# Loop and helix mutations in a minibinder against MazF

An arginine stood at a busy spot on the target, the bacterial toxin MazF: the starting binder met it with both an acidic side chain and an aromatic ring. All structures and binding effects described here were predicted by computation, and none was measured.

Target sequence: MTTYSFGDIVLIGFPHTSQSEMAKRPALVIYDSADNDLLLARITSQRYTSQSDYRIIDWQDAGLILESYIRLGKLATIEKKYVLRLLGRLQKQEQDKVLSILKDIVCGGH

Starting binder, 71 residues: SDDDDDGFFFDAKSPSSFKKFLKLFKRLFGKSPEEAVKIFEALLNKNKGDEKSAEFFKVAILLLKFVLKNS

Predicted starting complex, target first:
Amino acid sequence: MTTYSFGDIVLIGFPHTSQSEMAKRPALVIYDSADNDLLLARITSQRYTSQSDYRIIDWQDAGLILESYIRLGKLATIEKKYVLRLLGRLQKQEQDKVLSILKDIVCGGH
Amino acid sequence: SDDDDDGFFFDAKSPSSFKKFLKLFKRLFGKSPEEAVKIFEALLNKNKGDEKSAEFFKVAILLLKFVLKNS
Repeated sequence: MTTYSFGDIVLIGFPHTSQSEMAKRPALVIYDSADNDLLLARITSQRYTSQSDYRIIDWQDAGLILESYIRLGKLATIEKKYVLRLLGRLQKQEQDKVLSILKDIVCGGH
Repeated sequence: SDDDDDGFFFDAKSPSSFKKFLKLFKRLFGKSPEEAVKIFEALLNKNKGDEKSAEFFKVAILLLKFVLKNS
């Protein structure tokens, strides 16, 4: 069984309303529970500027083909079988920034 | 126009909405974050037939575990 780490960028595939094609989306791995489920955040090439959105600086090194944003307010769990492949990994400095935002979502505003 | 919300990702629209949920939870239960995870796991089991509720509890459980591990 493949394990993933915080900061991994994966391609997810799942059925779409189009019967002839699987929907494919990049996503950030937040947490691997060490069983069958992953916690993911949505990645998109659409610009978003909210407090919960993070613009990826080194998107090419992370395995993305366009400048992309992590929407940390858009979360999902999936079974690992829906991971099509590993695209890459965020640089450590960007992982630290994303972690800070996630902590603010859970705990922030003391 | 690219709100590609196909319903796959849970919408935690703002940090304040999730913070309000956790604040209310802390107030109502007075329990540690570790105990909160156990309560959410029990709620998930009770609500397996409601996919929206189950997905919310799954997301909350995993996000809390991640933040606790990285505290």

That arginine was MazF's Arg42, on one of the strands crossed by the binder's N-terminal loop. The binder's first and third helices rested against a target helix bearing Leu102, Ile105 and Val106, and the third also reached the strands around Leu39. Each candidate was made from the running best, initially the starting binder, and compared with it.

## The N-terminal loop and the start of helix 1

The first candidate changed Pro15 to Ala at the head of helix 1, where the proline lay against the target's Ile105. In a word, the predicted effect was neutral, and the starting binder stayed the running best. The alanine made no lasting contact, which suggested that the proline's contact was worth little.

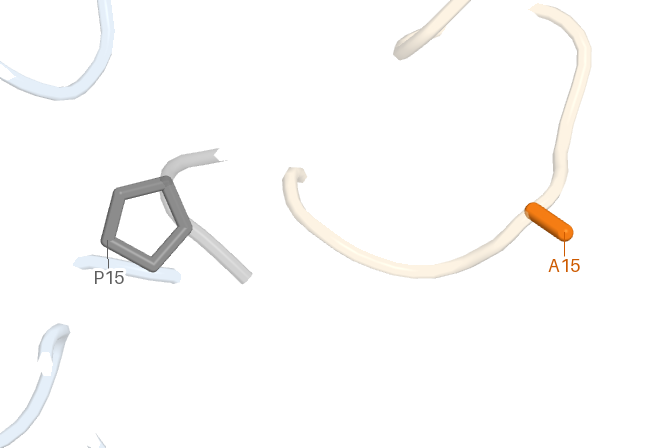
Pro15 to Ala, with the old binder overlaid on the new pose, the old side chain gray and the new one orange; target residues, blue in the close-ups, were too distant to draw here. Throughout, dashed lines are the polar contacts of just the one model drawn; a bond that most other predictions lack is treated as absent in the text.

Asp6 to Lys reversed the charge of a loop residue that leaned on MazF's Phe14 and formed a salt bridge with its Arg25. This variant was predicted to bind no differently and was set aside. The lysine found no steady partner, and the binder's Pro15 and Leu22 came off the target helix. The contacts did not explain why these losses cost so little.

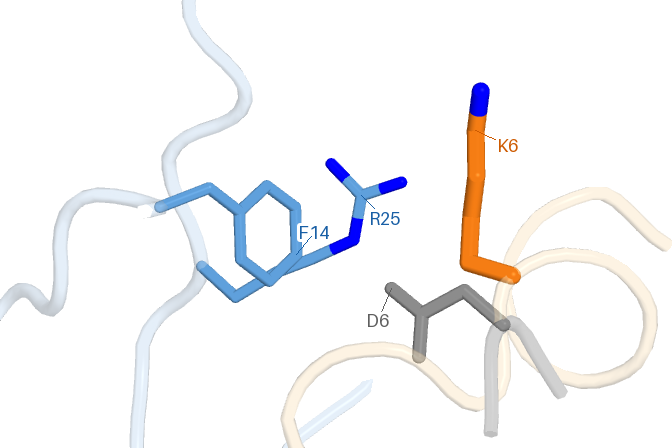
Asp6 to Lys, beside the target's Phe14 and Arg25.

The next candidate combined Asp4 to Gln, Phe9 to Leu and Pro15 to Phe. Asp4 had paired with the target's Arg42 and Pro15 had touched its Ile105, while Phe9 covered MazF's Leu40 to Arg42 and Lys74 to Ala76. With all three in place, computed binding was about that of the running best, which stood. Gln4 lost the salt bridge, the new Phe15 kept Ile105, and Leu9 only grazed Leu75. The binder's Phe8 took over Leu40, Ala41 and Arg42, probably compensating for the missing ring.

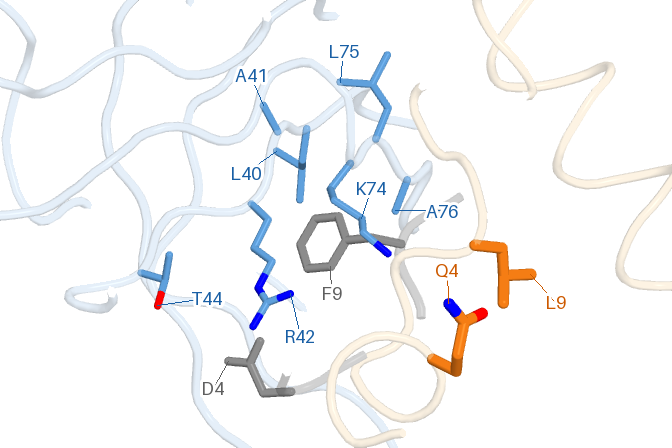
Phe9 to Leu and Asp4 to Gln, with target residues including Leu40, Arg42 and Leu75.

Phe9 to Leu, in that same strand patch, was then joined by Asp2 to Glu and Leu64 to Val. Asp2 had brushed the target's Gln46 and Tyr48, and Leu64, in helix 3, its Val106. The prediction came out neutral, and nothing was carried forward. Glu2 hydrogen-bonded to MazF's Thr44 and lay against Gln46, Leu9 made a backbone hydrogen bond with Leu75, and Val64 held no contact. Again the binder's Phe8 filled the vacated patch.

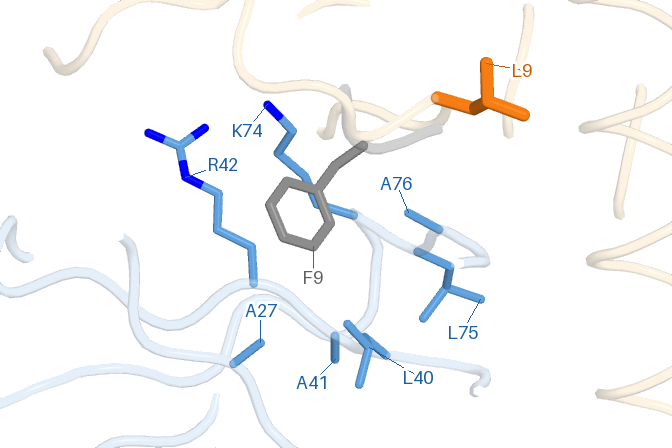
Phe9 to Leu, among target residues including Ala27, Leu40, Arg42 and Leu75.

Phe9 to Ala, alone, stripped away the ring that covered those strands. The modelled interface bound neither better nor worse, so the running best was unchanged. Ala9 bonded to the target's Leu75 through its backbone, and the binder's Phe8 once more occupied Leu40, Ala41 and Arg42. Phe9 therefore seemed dispensable while a neighboring ring could replace it.

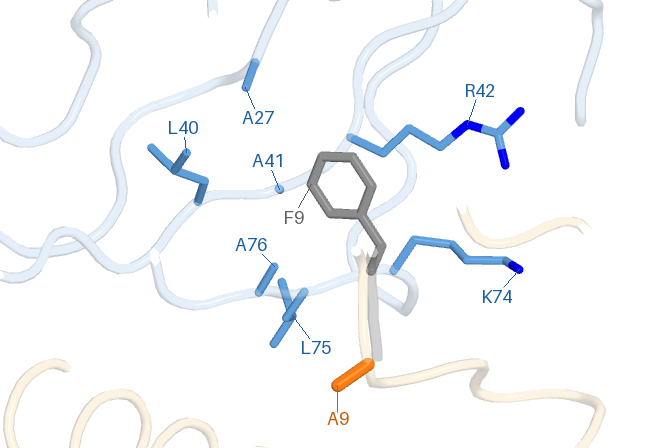
Phe9 to Ala, facing the target's Leu40 to Arg42 and Lys74 to Ala76.

Asp3 to Pro came with Phe10 to His. The aspartate had skimmed MazF's Tyr48, and the phenylalanine shared a backbone hydrogen bond with its Leu75. Predicted binding stayed level with the running best, and the pair was dropped. Pro3 still only skimmed Tyr48, and His10 had no steady contact. The binder's Asp2 gained a hydrogen bond to Tyr48 and a salt bridge with the target's Arg71, perhaps offsetting the loss.

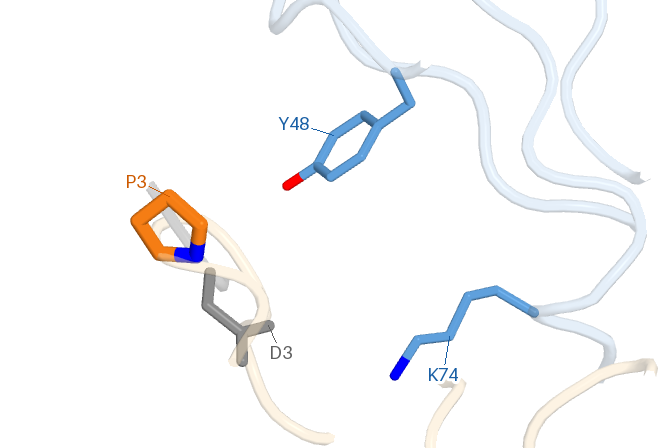
Asp3 to Pro, near the target's Tyr48 and Lys74.

Another candidate carried Phe8 to Pro, Lys13 to Val and Pro15 to Ala. Phe8 had rested on the target's Phe14, Ala76 and Ile78, Lys13 had no regular partner, and Pro15 touched the target's Ile105. The computed verdict was better, and all three mutations entered the running best.

The binder settled into a shifted pose. Pro8 met MazF's His16, and its backbone accepted a hydrogen bond from Arg25. Val13 and Ala15 formed backbone hydrogen bonds with the target's Leu75 and Gly73, respectively, while the binder's Phe10 moved onto Arg42 and Ala76. This new backbone pairing plausibly helped, though no single mutation could be credited, and Ala15 alone had been neutral.

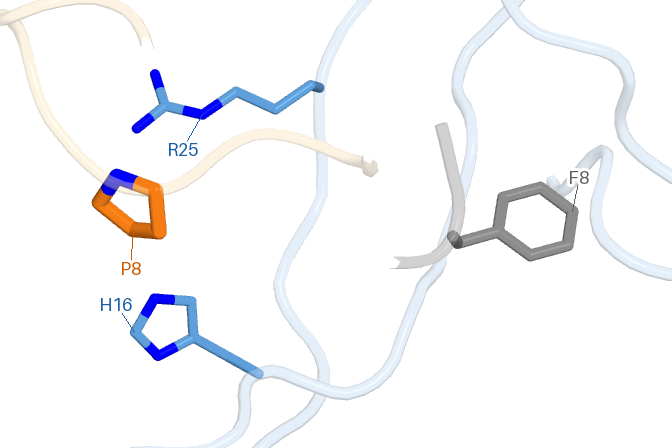
Phe8 to Pro, with the old binder overlaid on the new pose, beside the target's His16 and Arg25.

## The helices and the edges of the site

Ser14 to Glu, Lys19 to Asp and Phe66 to Glu introduced three acidic side chains. Ser14 had grazed MazF's Gly73, and Lys19, in helix 1, lay on its Ile105. Phe66, in helix 3, filled a pocket formed by the target's Phe6, Ile30, Tyr31, Leu99 and Leu102. The variant was predicted to bind far worse and was discarded.

Glu14 remained peripheral and Asp19 lost its contact. Glu66 still reached Phe6, Ile30 and Tyr31, but neither leucine. Burying a carboxylate in a hydrophobic pocket is costly, making Glu66 the leading suspect, although it was not tested alone.

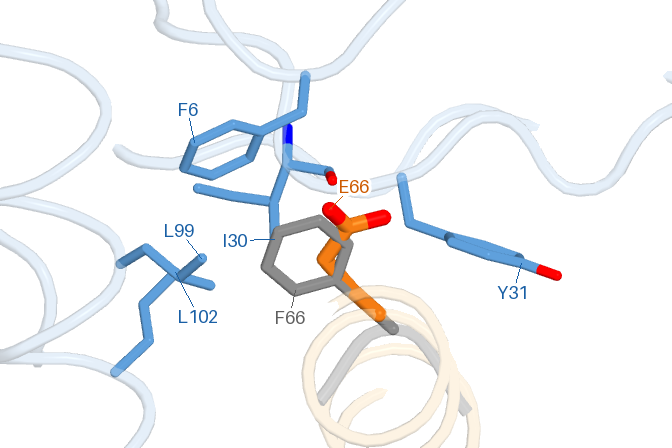
Phe66 to Glu, with the target's Phe6, Ile30, Tyr31, Leu99 and Leu102.

Asp3 to Glu was paired with Phe18 to Leu. In this pose Asp3 only brushed the target's Arg42, and Phe18, in helix 1, pressed on its Ile105. With both in place, predicted binding was stronger, and this became the running best.

Glu3 lay against MazF's Tyr48 and formed a salt bridge with Arg71, while Leu18 just reached Leu75. The binder's Ala15 gained Ile105, its Lys19 paired with Asp104, and its Leu63 met Leu102. The longer acid may have helped, or the smaller Leu18 may have let the helices settle closer; the two were not separated.

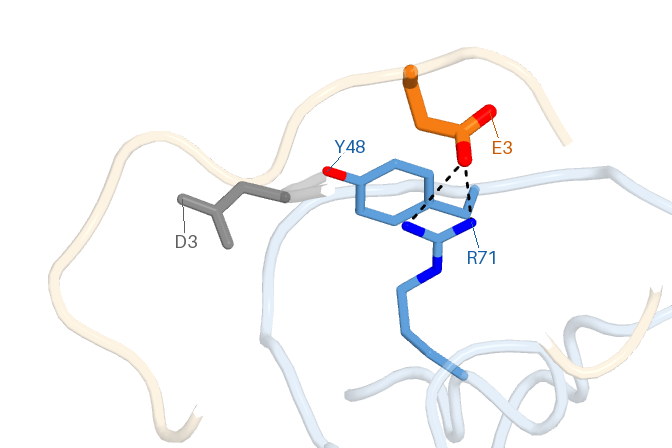
Asp3 to Glu, with the old binder overlaid on the new pose, beside the target's Tyr48 and Arg71.

Leu22 to Asp altered a helix 1 residue that sat against MazF's Val106. Summed up in a word, the prediction was worse, and the leucine stayed. The aspartate hardly reached Val106, and the binder's Lys19 lost its salt bridge with Asp104. A short, charged side chain was probably poor cover for a nonpolar valine.

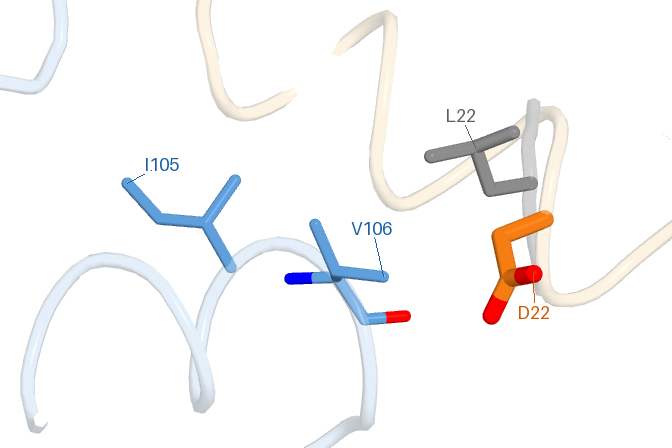
Leu22 to Asp, opposite the target's Ile105 and Val106.

Lys19 to Ser shortened the residue that paired with the target's Asp104 and lay on its Ile105. The interface was computed to bind much as before, and the lysine was kept. Ser19 still touched Ile105 and hydrogen-bonded to its backbone, so one polar interaction had apparently stood in for another. The earlier Asp19 had held no such contact.

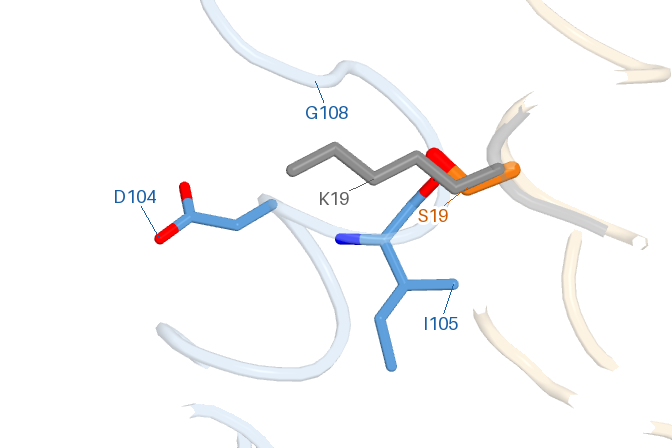
Lys19 to Ser, near the target's Asp104, Ile105 and Gly108.

Val13 to Met was tested with Leu63 to Ile. Val13 shared a backbone hydrogen bond with MazF's Leu75, and Leu63, in helix 3, nestled among its Leu39, Leu102, Ile105 and Val106. Modelled binding was weaker than for the running best, and neither mutation was kept. Met13 lost the hydrogen bond, Ile63 lost Ile105, and the binder's Phe9 came away from Arg25 and Arg42. Either a loosened loop or the poorer fit of a beta-branched side chain at position 63 could have been responsible.

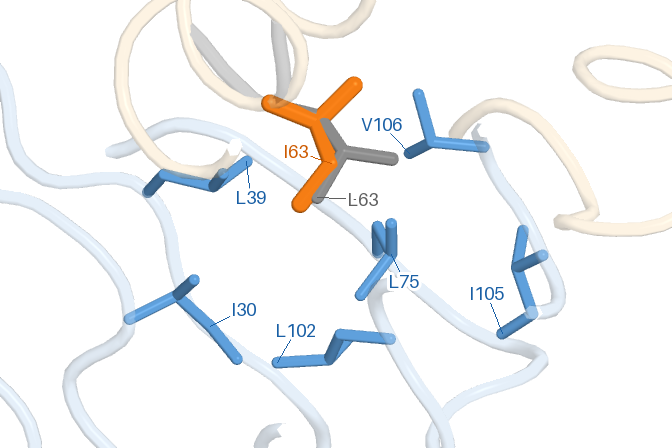
Leu63 to Ile, among target residues including Leu39, Leu102, Ile105 and Val106.

Leu22 to Gly removed the side chain facing the target's Val106. The predicted result was worse, leaving the running best in place. Gly22 made no steady contact, and the binder's Leu63 slipped off Ile105. Glycine can also destabilize a helix, but lost hydrophobic cover was the explanation that fitted both this and the aspartate.

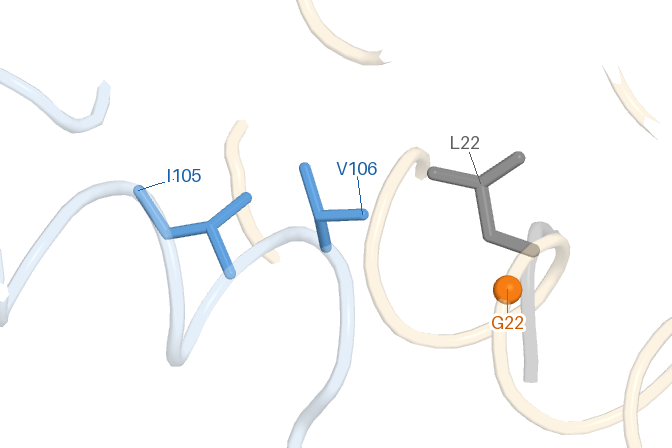
Leu22 to Gly, opposite the target's Ile105 and Val106.

## Helix 3 and the loop along the strands

Val59 to Ala trimmed a helix 3 residue seated on MazF's Leu39, Leu75 and Ala76. This variant was predicted to bind far worse, and the valine was retained. Ala59 made only glancing contact with the target's Leu39 and Thr77. The binder's Leu63 picked up Leu75, but its loop lost contacts at Phe9 and Ala12. The missing methyl groups probably left a gap where helix and loop met the strands.

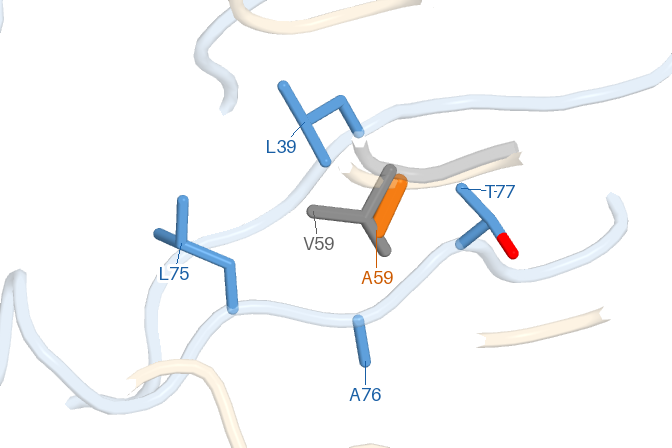
Val59 to Ala, with the target's Leu39, Leu75, Ala76 and Thr77.

Val59 to Thr, in that same hydrophobic seat, came with Asp5 to Glu, at a loop residue that skimmed the target's Arg42, Gln46 and Tyr48. With these in place, computed binding was weaker, and the candidate was dropped. Glu5 found no partner. Thr59 traded the valine's packing for a hydrogen bond to MazF's Thr77, and the binder's Glu55 lost its own bond to that side chain. Threonine is nearly valine's size, so the seat seemed to need nonpolar character as well as bulk, though Glu5 may have contributed.

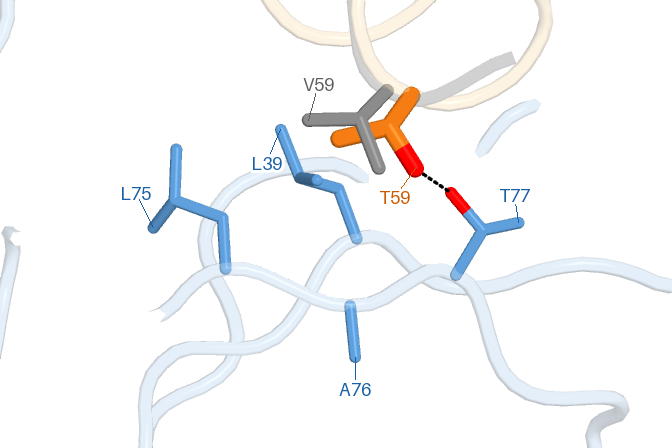
Val59 to Thr, with the target's Leu39, Leu75, Ala76 and Thr77.

Leu62 to Ile, Leu63 to Ala and Asn70 to Gly all fell in helix 3. Leu62 had covered the target's Tyr31, Ser33 and Leu39, and Leu63 its Leu39, Leu102, Ile105 and Val106. Asn70 had touched MazF's Leu99, with a backbone hydrogen bond to Lys103. The prediction was far worse, and the set was discarded. The binder could not be placed with confidence, so no new contacts could be read. Thinning the helix's contact face was a plausible cause, but the blame could not be divided.

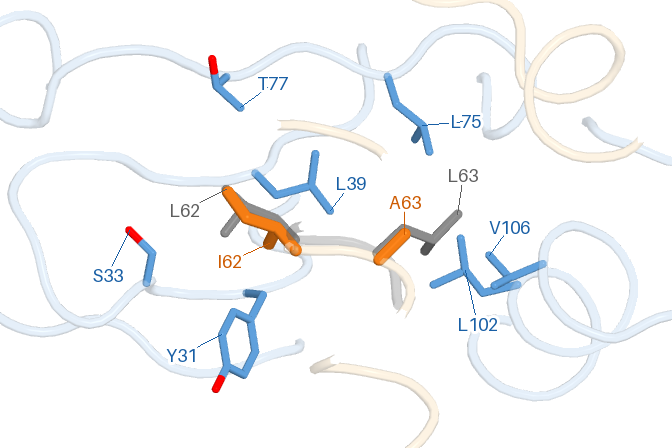
Leu62 to Ile and Leu63 to Ala, with target residues including Tyr31, Leu39, Leu102 and Val106.

Ser14 to Pro changed the loop residue just before helix 1, which only grazed MazF's Gly73. The variant was predicted to bind better and became the running best. Pro14 itself still only grazed Gly73, but the binder's Asp6 regained its salt bridge with Arg25 and its Pro8 settled on Ile78. Proline restricts the backbone, so it may have steadied the loop between the hydrogen bonds made by Val13 and Ala15.

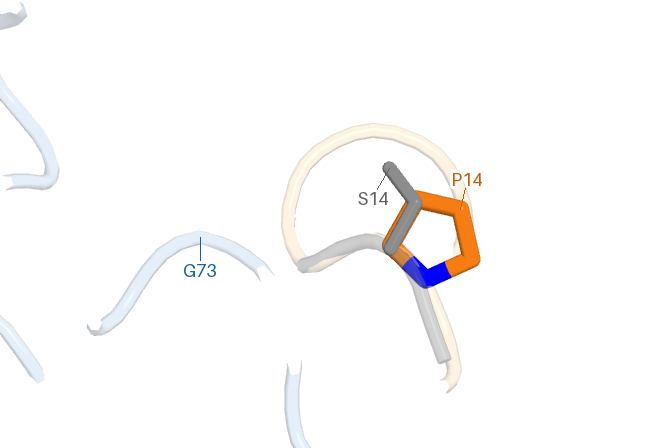
Ser14 to Pro, beside the target's Gly73.

## The interface as a whole

That candidate was the best overall, with a confidently modelled interface and far better predicted binding than the start. It carried Asp3 to Glu, Phe8 to Pro, Lys13 to Val, Ser14 to Pro, Pro15 to Ala and Phe18 to Leu.

Final binder: SDEDDDGPFFDAVPASSLKKFLKLFKRLFGKSPEEAVKIFEALLNKNKGDEKSAEFFKVAILLLKFVLKNS

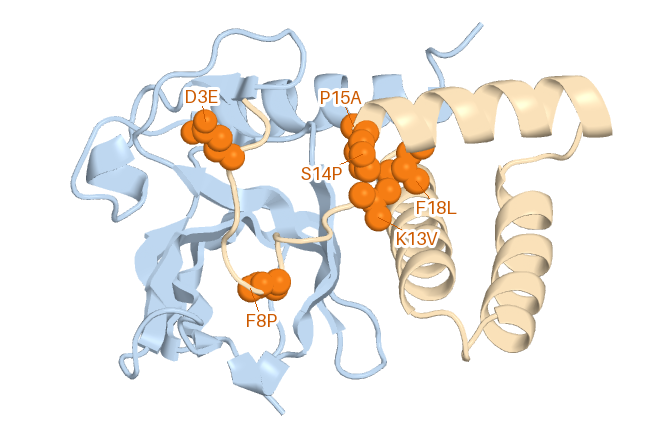
The whole final complex, with the target pale blue, the binder pale orange and the side chains that differ from the start as orange spheres.

The predictions favored a hydrophobic helical face against MazF. Single mutations supported valine at binder position 59, on the target's Leu39, Leu75 and Ala76, and leucine at position 22, on its Val106. Combined mutations suggested, less firmly, keeping the binder's Leu62 and Leu63 around the target's Leu39, and its Phe66 in the pocket beside Tyr31 and Leu102. Small, polar or charged replacements at these positions were the ones to avoid.

Along the strands, the predictions favored a loop with proline at position 14 and backbone hydrogen bonds from Val13 and Ala15 to the target's Leu75 and Gly73. Every variant kept in that loop also left Phe9 in place, ending on MazF's Leu40 to Arg42; its earlier replacements had been tolerated when Phe8 could stand in. Individual salt bridges seemed to matter less: those of the binder's Asp6 and Lys19 could each be given up with little predicted change, and that of Glu3 did not persist in the final model.